# Reading an antibody interface, mutant by mutant

The target is a DUF2283 domain-containing protein from Flavobacterium: MEKITYDGMRNFILENELTDSVAISLHPDSFDDLVMDYLDVNGNQIERPFEILGIEILQDFSGAVEKDKVNLLDAVK

The starting binder is an antibody Fv: VH: QITLKESGPTLVKPTQTLTLTCTVSGFSLTGYVVNWIRQPPGKALEWLGVIFREGSTHYNAAFMSRLTITKDNSKNQVVLTMNNMDPVDTATYYCARLSPLGQLGLFDYWGQGTLVTVSS VL: DIQMTQSPSSLSASVGDRVTITCKASQDINQFLAWYQQKPGKAPKLLIYDGDIRFTGVPDRFSGSGYGTDFTFTISSLQPEDIATYFCQQDYTLRPTFGQGTKLEIK

Modelled complex:
Amino acid sequence: MEKITYDGMRNFILENELTDSVAISLHPDSFDDLVMDYLDVNGNQIERPFEILGIEILQDFSGAVEKDKVNLLDAVK
Amino acid sequence: QITLKESGPTLVKPTQTLTLTCTVSGFSLTGYVVNWIRQPPGKALEWLGVIFREGSTHYNAAFMSRLTITKDNSKNQVVLTMNNMDPVDTATYYCARLSPLGQLGLFDYWGQGTLVTVSS
Amino acid sequence: DIQMTQSPSSLSASVGDRVTITCKASQDINQFLAWYQQKPGKAPKLLIYDGDIRFTGVPDRFSGSGYGTDFTFTISSLQPEDIATYFCQQDYTLRPTFGQGTKLEIK
Repeated sequence: MEKITYDGMRNFILENELTDSVAISLHPDSFDDLVMDYLDVNGNQIERPFEILGIEILQDFSGAVEKDKVNLLDAVK
Repeated sequence: QITLKESGPTLVKPTQTLTLTCTVSGFSLTGYVVNWIRQPPGKALEWLGVIFREGSTHYNAAFMSRLTITKDNSKNQVVLTMNNMDPVDTATYYCARLSPLGQLGLFDYWGQGTLVTVSS
Repeated sequence: DIQMTQSPSSLSASVGDRVTITCKASQDINQFLAWYQQKPGKAPKLLIYDGDIRFTGVPDRFSGSGYGTDFTFTISSLQPEDIATYFCQQDYTLRPTFGQGTKLEIK
């Protein structure tokens, strides 16, 4: 499985035409990888909620989401 | 029971290197993120840096040139190293666990803290 | 960095009083503000997160409110054990910053 990167996540969101009606849930290790890659690419501080192209990125502490997998959730507003 | 405890020297001379060890219990360093934070006497807390579960680090820009955070997951230890200490670095140093309730900077459990005095 | 300005820097009140402390952020942090209690010689304890949510085990006399840049922390009826310094912290960015604190004393 490929490591989740900032560019990879942007491409996933664009290719699947995701909107802010969903959120993305990641394994905590993959979330950490994405955060560090985001910082390397953007050089900016990360703000809460952490979003990529308007899509909220969440951590799954339940163990349901495997490392380097993506799970989609309905965004709660 | 979740605990964090800071240990290391309490007195350091100017220009020397400080090394502090945070020993954790009740949670794993593969599952949780630990930060270092300090409090100069009578002043606000200052965030120093974080080491993520996978081992990457992010530091406060004001300290990044002389700050290193490492960890050993099997020993439940997170180590802070700060070079070229100065009297203005006198502070109580804390390690703290990032809360799963927050994504970035919410700290649910803190160590007791260790006072480090920098003087000649 | 986001500066957190607390007021007042100290205050004195009687048991049973309503106590209010304010915290102002130098930029919009949405609701992402935490409040901590720190007793002398002790580690900080988390009281409030996300502006108004009490952390587990925190008595309901402690509350928070606010959004954007202006936040308020309230103790509805001050107890003797509430002697401490209280400080806010923005949890909006990866580089958290803290208020300088409000030292609370009881008359």

The site combines a helical face, spanning target Pro28 to Leu39, with loop residues from Asn44 to Phe50. Ile57, Gln59, Phe61 and Lys67 lie alongside. Binder residues always carry the label VH or VL, and unlabelled residues belong to the target. Numbering is sequential along each chain and follows no antibody scheme.

Every structure and outcome here is computed, not measured. Each mutant is made from the running best, initially the starting binder, and is compared with it.

## CDR-H1 and the helical face

Problem: VH V33Y+G102A changes VH Val33, which grazes target Asp32, and VH Gly102, which grazes Arg48. Can you tell whether it improves or worsens predicted binding?

Solution: It worsens it. VH Tyr33 packs against Asp32 and hydrogen-bonds to it, but VH Arg53 loses its backbone hydrogen bond with that residue, and VH Pro100 leaves Phe61. Added bulk at either position may displace its neighbours.

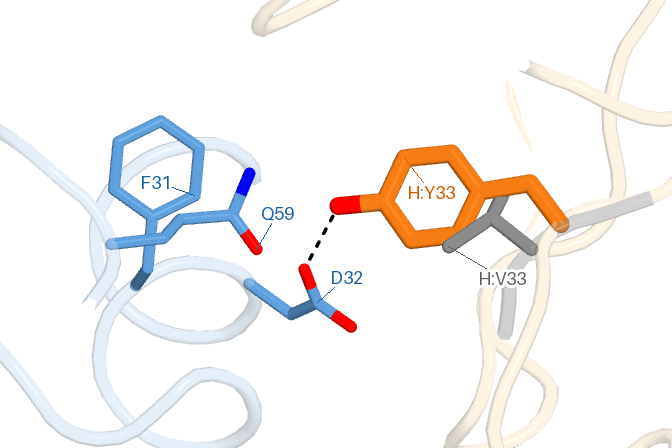
VH V33Y beside target Phe31, Asp32 and Gln59, with the old side chain gray, the new one orange and target residues blue. Here and below, any dashes link polar atoms that lie close in one sampled model; the description keeps to bonds found in a majority of the models.

Problem: In VH G31Y + VL L94I, the original glycine has no steady contact, and the leucine shares a backbone hydrogen bond with target Ile46. Does this mutant enhance predicted binding?

Solution: No, it is essentially unaltered, and neither mutation is kept. VH Tyr31 reaches Pro28 and Phe61, while VL Ile94 retains the backbone bond and rests against Leu39 and Ile46. Extra contacts need not make a better design.

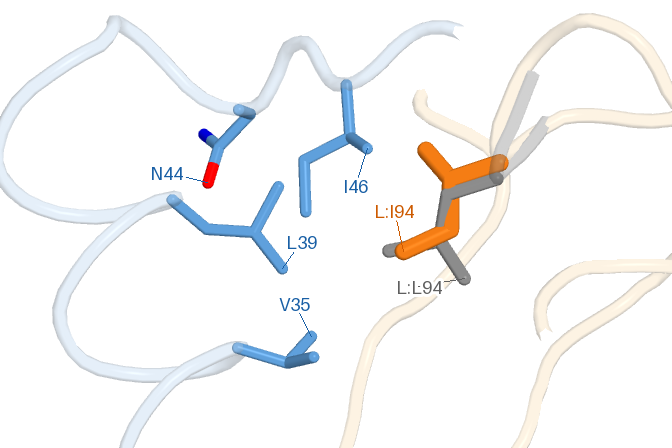
VL L94I among target Val35, Leu39, Asn44 and Ile46.

## In and around the target's Arg48 loop

Problem: VH P100Y + VL D50Y replaces a proline lying against target Phe61 and an aspartate salt-bridged to Arg48. How is it predicted to fare against the running best?

Solution: It fares far worse, and the binder cannot be placed reliably on the target. Losing the negative charge beside Arg48 is a plausible cause, although either new ring could also crowd the interface.

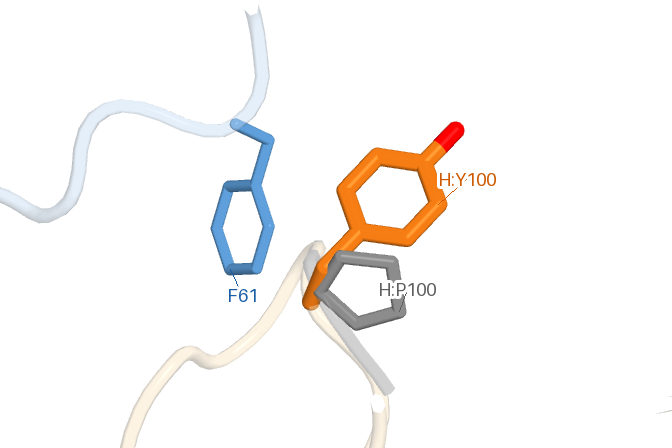
VH P100Y beside target Phe61.

Problem: VL F32A removes an aromatic ring that rests against target Arg48. Is it expected to improve or worsen binding?

Solution: It worsens predicted binding greatly, leaving no dependable model of the complex. Aromatic faces pair well with arginine's flat, positively charged tip, and alanine is probably too small to give that support.

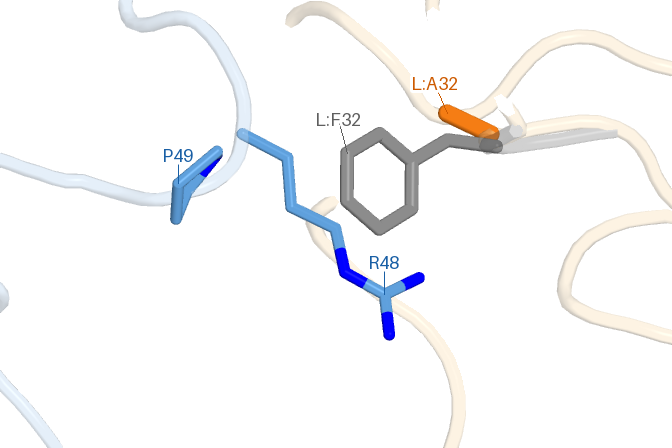
VL F32A overlaid on the earlier design's pose, with target Arg48 and Pro49.

Problem: VL D50N turns the aspartate salt-bridged to target Arg48 into an amide. Does this mutant enhance predicted binding?

Solution: No, it reduces it sharply, and the binder's placement becomes uncertain. Asparagine has nearly the shape of aspartate and can still hydrogen-bond, so the negative charge is probably what matters here.

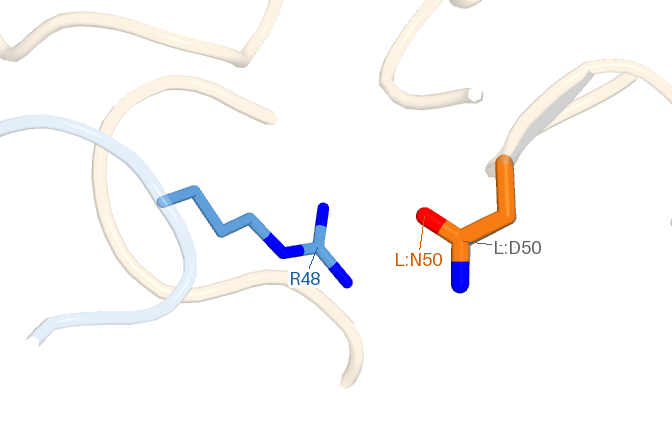
VL D50N overlaid on the earlier design's pose, with target Arg48.

Problem: VL T93H replaces a threonine in contact with target Gln45. How does this mutant fare in the prediction?

Solution: It fares far worse. With no trustworthy arrangement of the complex, contacts cannot supply the reason. One possibility is that a histidine ring fits poorly in this stretch of CDR-L3, whose backbone runs close against the target loop.

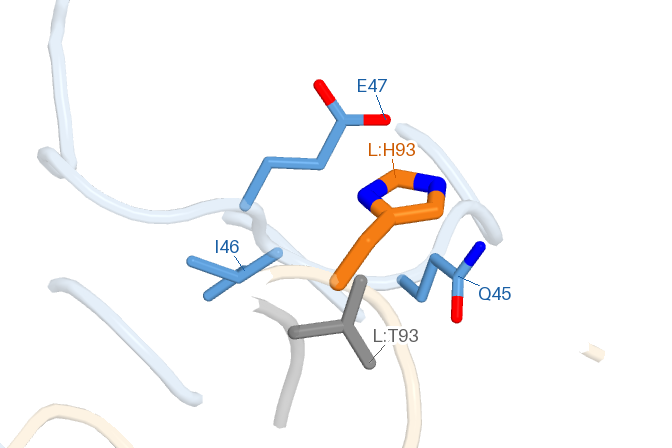
VL T93H overlaid on the earlier design's pose, with target Gln45, Ile46 and Glu47.

Problem: Consider VH R53H + VL Y92F. VH Arg53 touches target Pro28, forms a salt bridge and a backbone hydrogen bond with Asp32, and hydrogen-bonds to Gln59. VL Tyr92 lies against Glu47 and Arg48, hydrogen-bonding to the former and pairing backbones with the latter. Does predicted binding improve or worsen?

Solution: It worsens, and the new contacts are too uncertain to read. Both mutations remove polar groups that the interface uses, so either could be responsible.

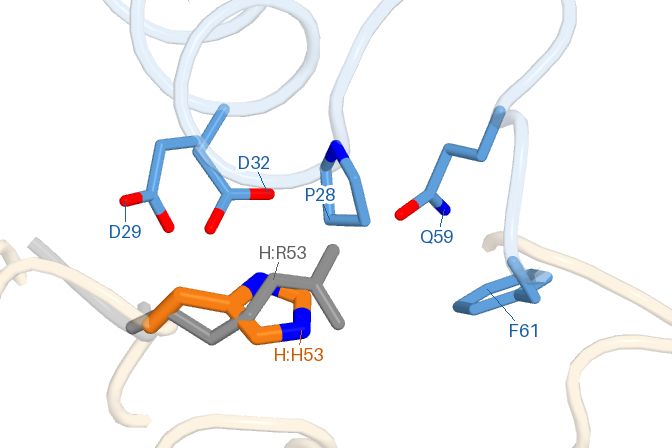
VH R53H near target Pro28, Asp29, Asp32, Gln59 and Phe61.

## CDR-H3 and its surroundings

Problem: VH P100E puts glutamate in place of the proline that contacts target Phe61. Does this mutant enhance predicted binding?

Solution: Yes, it does, and it becomes the running best. VH Glu100 still lies against Phe61, while VL Leu94 gains contact with Leu39 and VL Thr93 leaves Gln45. No new salt bridge appears, so the benefit may come from a freer backbone or a long, flexible side chain.

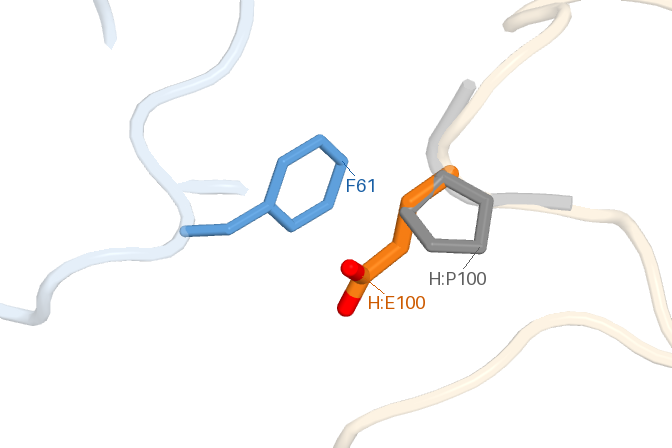
VH P100E beside target Phe61.

Problem: VH Q103Y + VL L94H changes a glutamine that brushes target Phe31 and Ile57 to Gln59, and a leucine nestled against Leu39 and Ile46. How is it predicted to fare?

Solution: It fares far worse, with no reliable docking arrangement. Polar histidine may suit the hydrophobic patch poorly, or tyrosine may be too large for the glutamine's space. This mutant cannot separate the two.

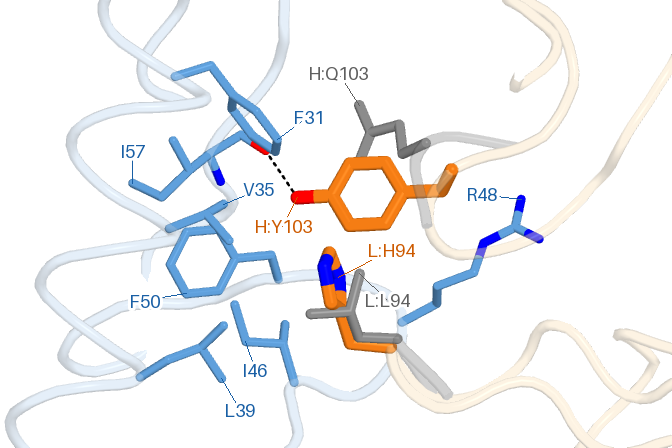
VH Q103Y + VL L94H with target Phe31, Val35, Leu39, Ile46, Arg48, Phe50 and Ile57.

## CDR-H2, CDR-L3 and their neighbours

Problem: VH S56D + VL Y92K replaces a serine touching target Met36 and the tyrosine that contacts and hydrogen-bonds with Glu47 and Arg48. Can you tell whether it improves or worsens predicted binding?

Solution: It improves it greatly, and both mutations join the running best. VL Lys92 lies against Glu47, keeps the backbone pairing with Arg48 and adds a hydrogen bond to that residue's backbone. VH Asp56 still touches Met36, though it brings a like charge close to Asp33. A positive side chain beside Glu47 is an appealing explanation, but neither mutation is tested alone.

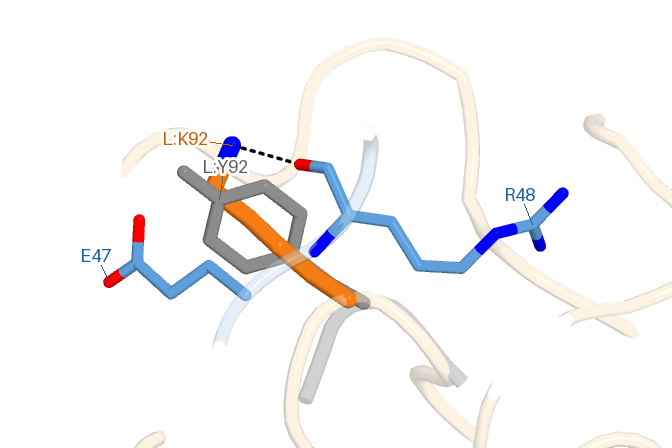
VL Y92K beside target Glu47 and Arg48.

Problem: VH R53Y replaces the arginine that salt-bridges target Asp32 and hydrogen-bonds to Gln59 and the Pro28 backbone. Does this mutant enhance predicted binding?

Solution: No, it reduces it severely. VH Tyr53 leans on Pro28, Asp29 and Asp32 but makes none of those polar bonds. VH Gln103 also loses the hydrogen bonds it makes in the running best to the Phe50 and Ile57 backbones. The arginine probably helps to seat the heavy chain in a way that packing alone cannot.

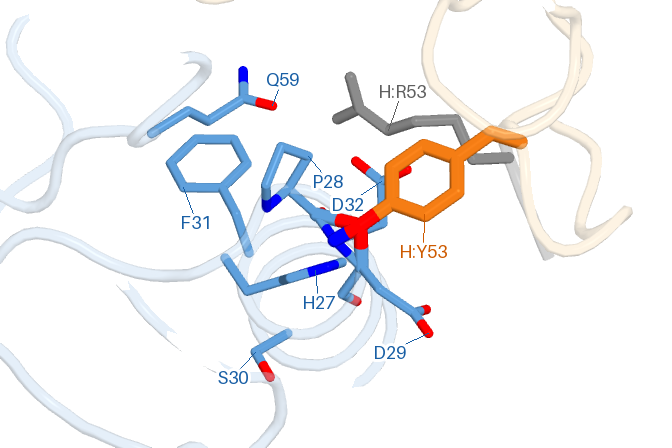
VH R53Y beside target His27 to Asp32 and Gln59.

Problem: VH F52W + VL K92D alters a phenylalanine set against target Asp32, Val35 and Met36, and the lysine alongside Glu47 and Arg48. How is it expected to fare against the running best?

Solution: It fares far worse, and the modelled complex is unreliable. Aspartate may be repelled by Glu47, tryptophan may overfill the space on the helix, or both effects may contribute.

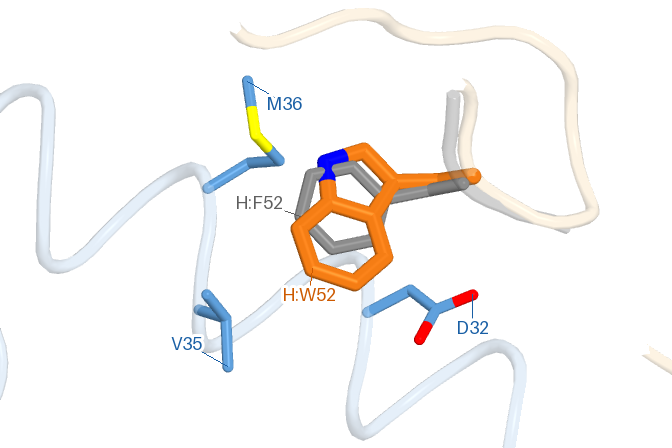
VH F52W beside target Asp32, Val35 and Met36.

Problem: VH G105S + VL P96A changes two residues that make no consistent contact with the target. Does it improve or worsen predicted binding?

Solution: It improves it, and both mutations are carried forward. Neither new residue steadily touches the target, but VL Lys92 trades its added hydrogen bond to the Arg48 backbone for a salt bridge with Glu47. The effect is presumably indirect, through the shape of CDR-H3, CDR-L3 or both.

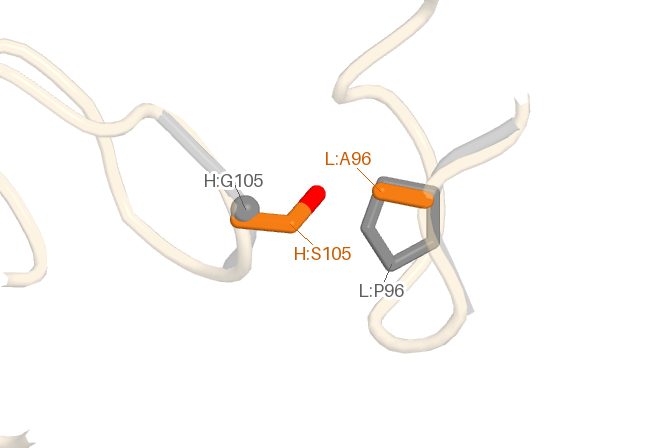
VH G105S + VL P96A, with no target residue close enough to be drawn.

Problem: In VH E54D + VL T93N, the original glutamate touches target Asp29, sits near Asp33 and salt-bridges Lys67, while the threonine now only skims Ile46 and Glu47. Does this mutant enhance predicted binding?

Solution: No, it reduces it. VH Asp54 remains near the like charge of Asp33 but seems too short to reach Lys67. VL Asn93 settles against Glu47, which loses its salt bridge to VL Lys92. Either missing bridge could account for the decline.

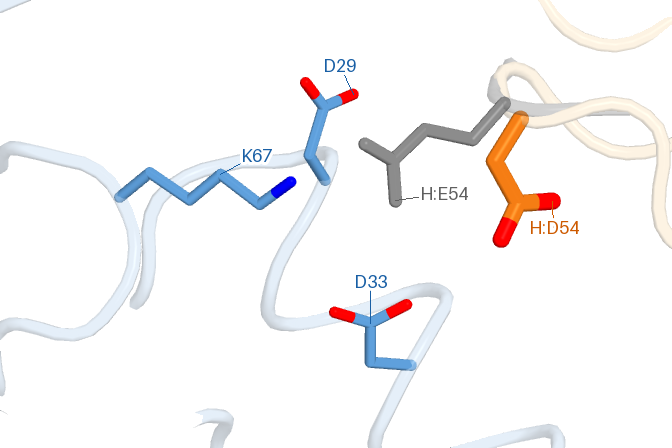
VH E54D with target Asp29, Asp33 and Lys67.

## Both flanks of the site

Problem: VL N30D makes an acid of an asparagine in marginal contact with target Arg48. How is it predicted to fare?

Solution: It fares about equally and is not kept. VL Asp30 stays at the fringe of Arg48 and forms no salt bridge, which suggests that an opposite charge needs suitable geometry to help.

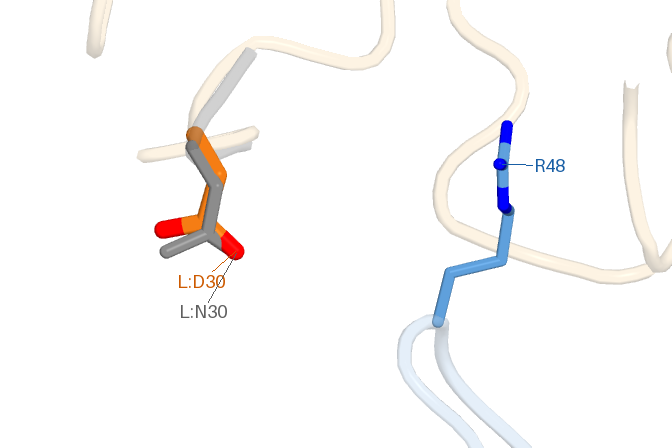
VL N30D near target Arg48.

Problem: VH R53Y + VL D91T replaces the arginine salt-bridged to target Asp32 and an aspartate salt-bridged to Arg48. Can you tell whether predicted binding improves or worsens?

Solution: It worsens greatly. VH Tyr53 merely rests on Pro28 and Asp29, and VL Thr91 holds Arg48 by hydrogen bonds instead of charge. Because VH R53Y alone already carries a large penalty, the effect of VL D91T remains unknown.

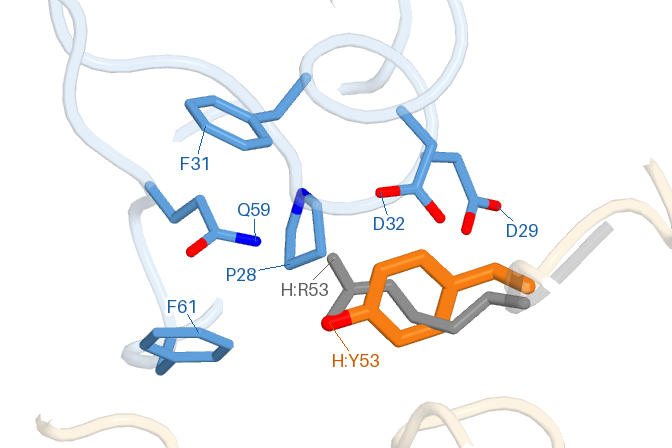
VH R53Y among target Pro28, Asp29, Phe31, Asp32, Gln59 and Phe61.

Problem: VH E100R reverses the charge of the side chain lying against target Phe61. Does this mutant enhance predicted binding?

Solution: No, it is about unchanged, so VH Glu100 stays. VH Arg100 also contacts Phe61. Both side chains offer a flexible hydrocarbon stem, and the sign of the charge at its tip appears to matter little.

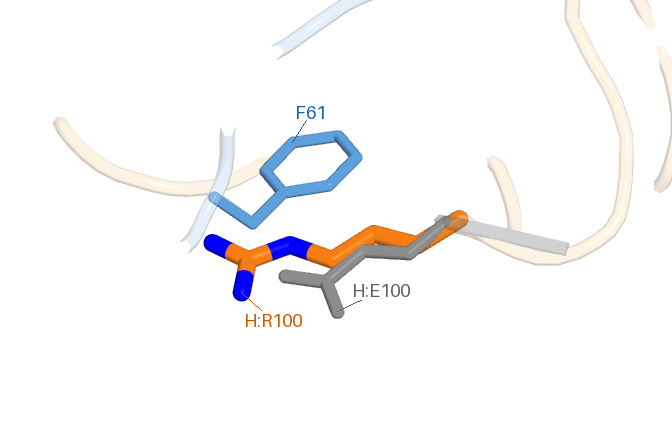
VH E100R beside target Phe61.

Problem: VH H58I replaces a histidine that contacts target Leu39 and Asn44. Briefly, how is it predicted to fare?

Solution: It fares worse. VH Ile58 touches Met36 and Leu39 but not Asn44. Elsewhere, VH Phe52 leaves Val35, VL Leu94 leaves Leu39, and VL Lys92 loses its bridge to Glu47. Swapping a flat ring for a branched side chain may disturb the fit of both chains.

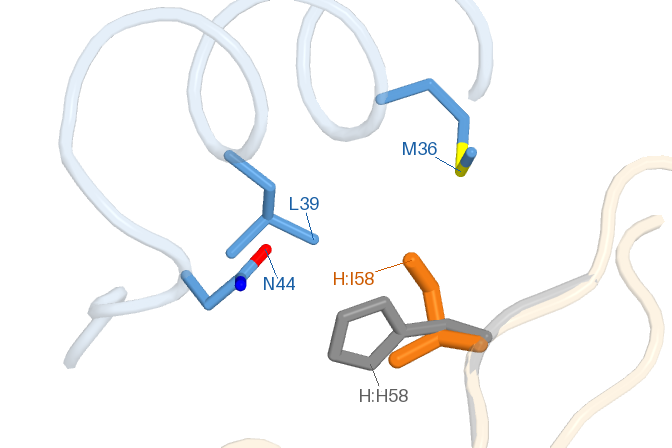
VH H58I with target Met36, Leu39 and Asn44.

## The whole interface

The overall best design carries VH S56D+P100E+G105S and VL Y92K+P96A. It is predicted to bind far better than the start, and its interface is modelled with confidence.

Its sequence is: VH: QITLKESGPTLVKPTQTLTLTCTVSGFSLTGYVVNWIRQPPGKALEWLGVIFREGDTHYNAAFMSRLTITKDNSKNQVVLTMNNMDPVDTATYYCARLSELGQLSLFDYWGQGTLVTVSS VL: DIQMTQSPSSLSASVGDRVTITCKASQDINQFLAWYQQKPGKAPKLLIYDGDIRFTGVPDRFSGSGYGTDFTFTISSLQPEDIATYFCQQDKTLRATFGQGTKLEIK

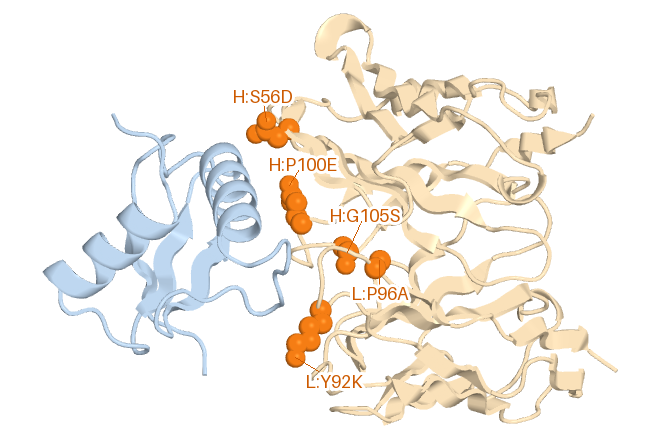
The final complex, with the target pale blue, the binder pale orange and side chains that differ from the start shown as orange spheres.

At the target loop, the predictions favor surrounding Arg48 with an aromatic ring at VL 32 and a negative charge at VL 50. The best design also keeps the salt bridge from VL Asp91 and the packing of VH Leu104 and VL Leu94. Lysine at VL 92 complements Glu47, though its benefit is seen only together with VH Asp56.

On the helical face, they favor arginine at VH 53 for Asp32 and Gln59, and histidine at VH 58 for Leu39 and Asn44. Paired mutations give more tentative support for keeping VH Phe52 against the helix, VH Glu54 within reach of Lys67, and VH Gln103 bonded to the target backbone. A long side chain of either charge suits VH 100 beside Phe61, and VH Ser105 with VL Ala96 appears to help from behind the contact surface.

The predictions argue against removing the ring at VL 32, neutralizing VL Asp50, putting histidine at VL 93 or isoleucine at VH 58, and trading the polar bonds of VH Arg53 for aromatic packing.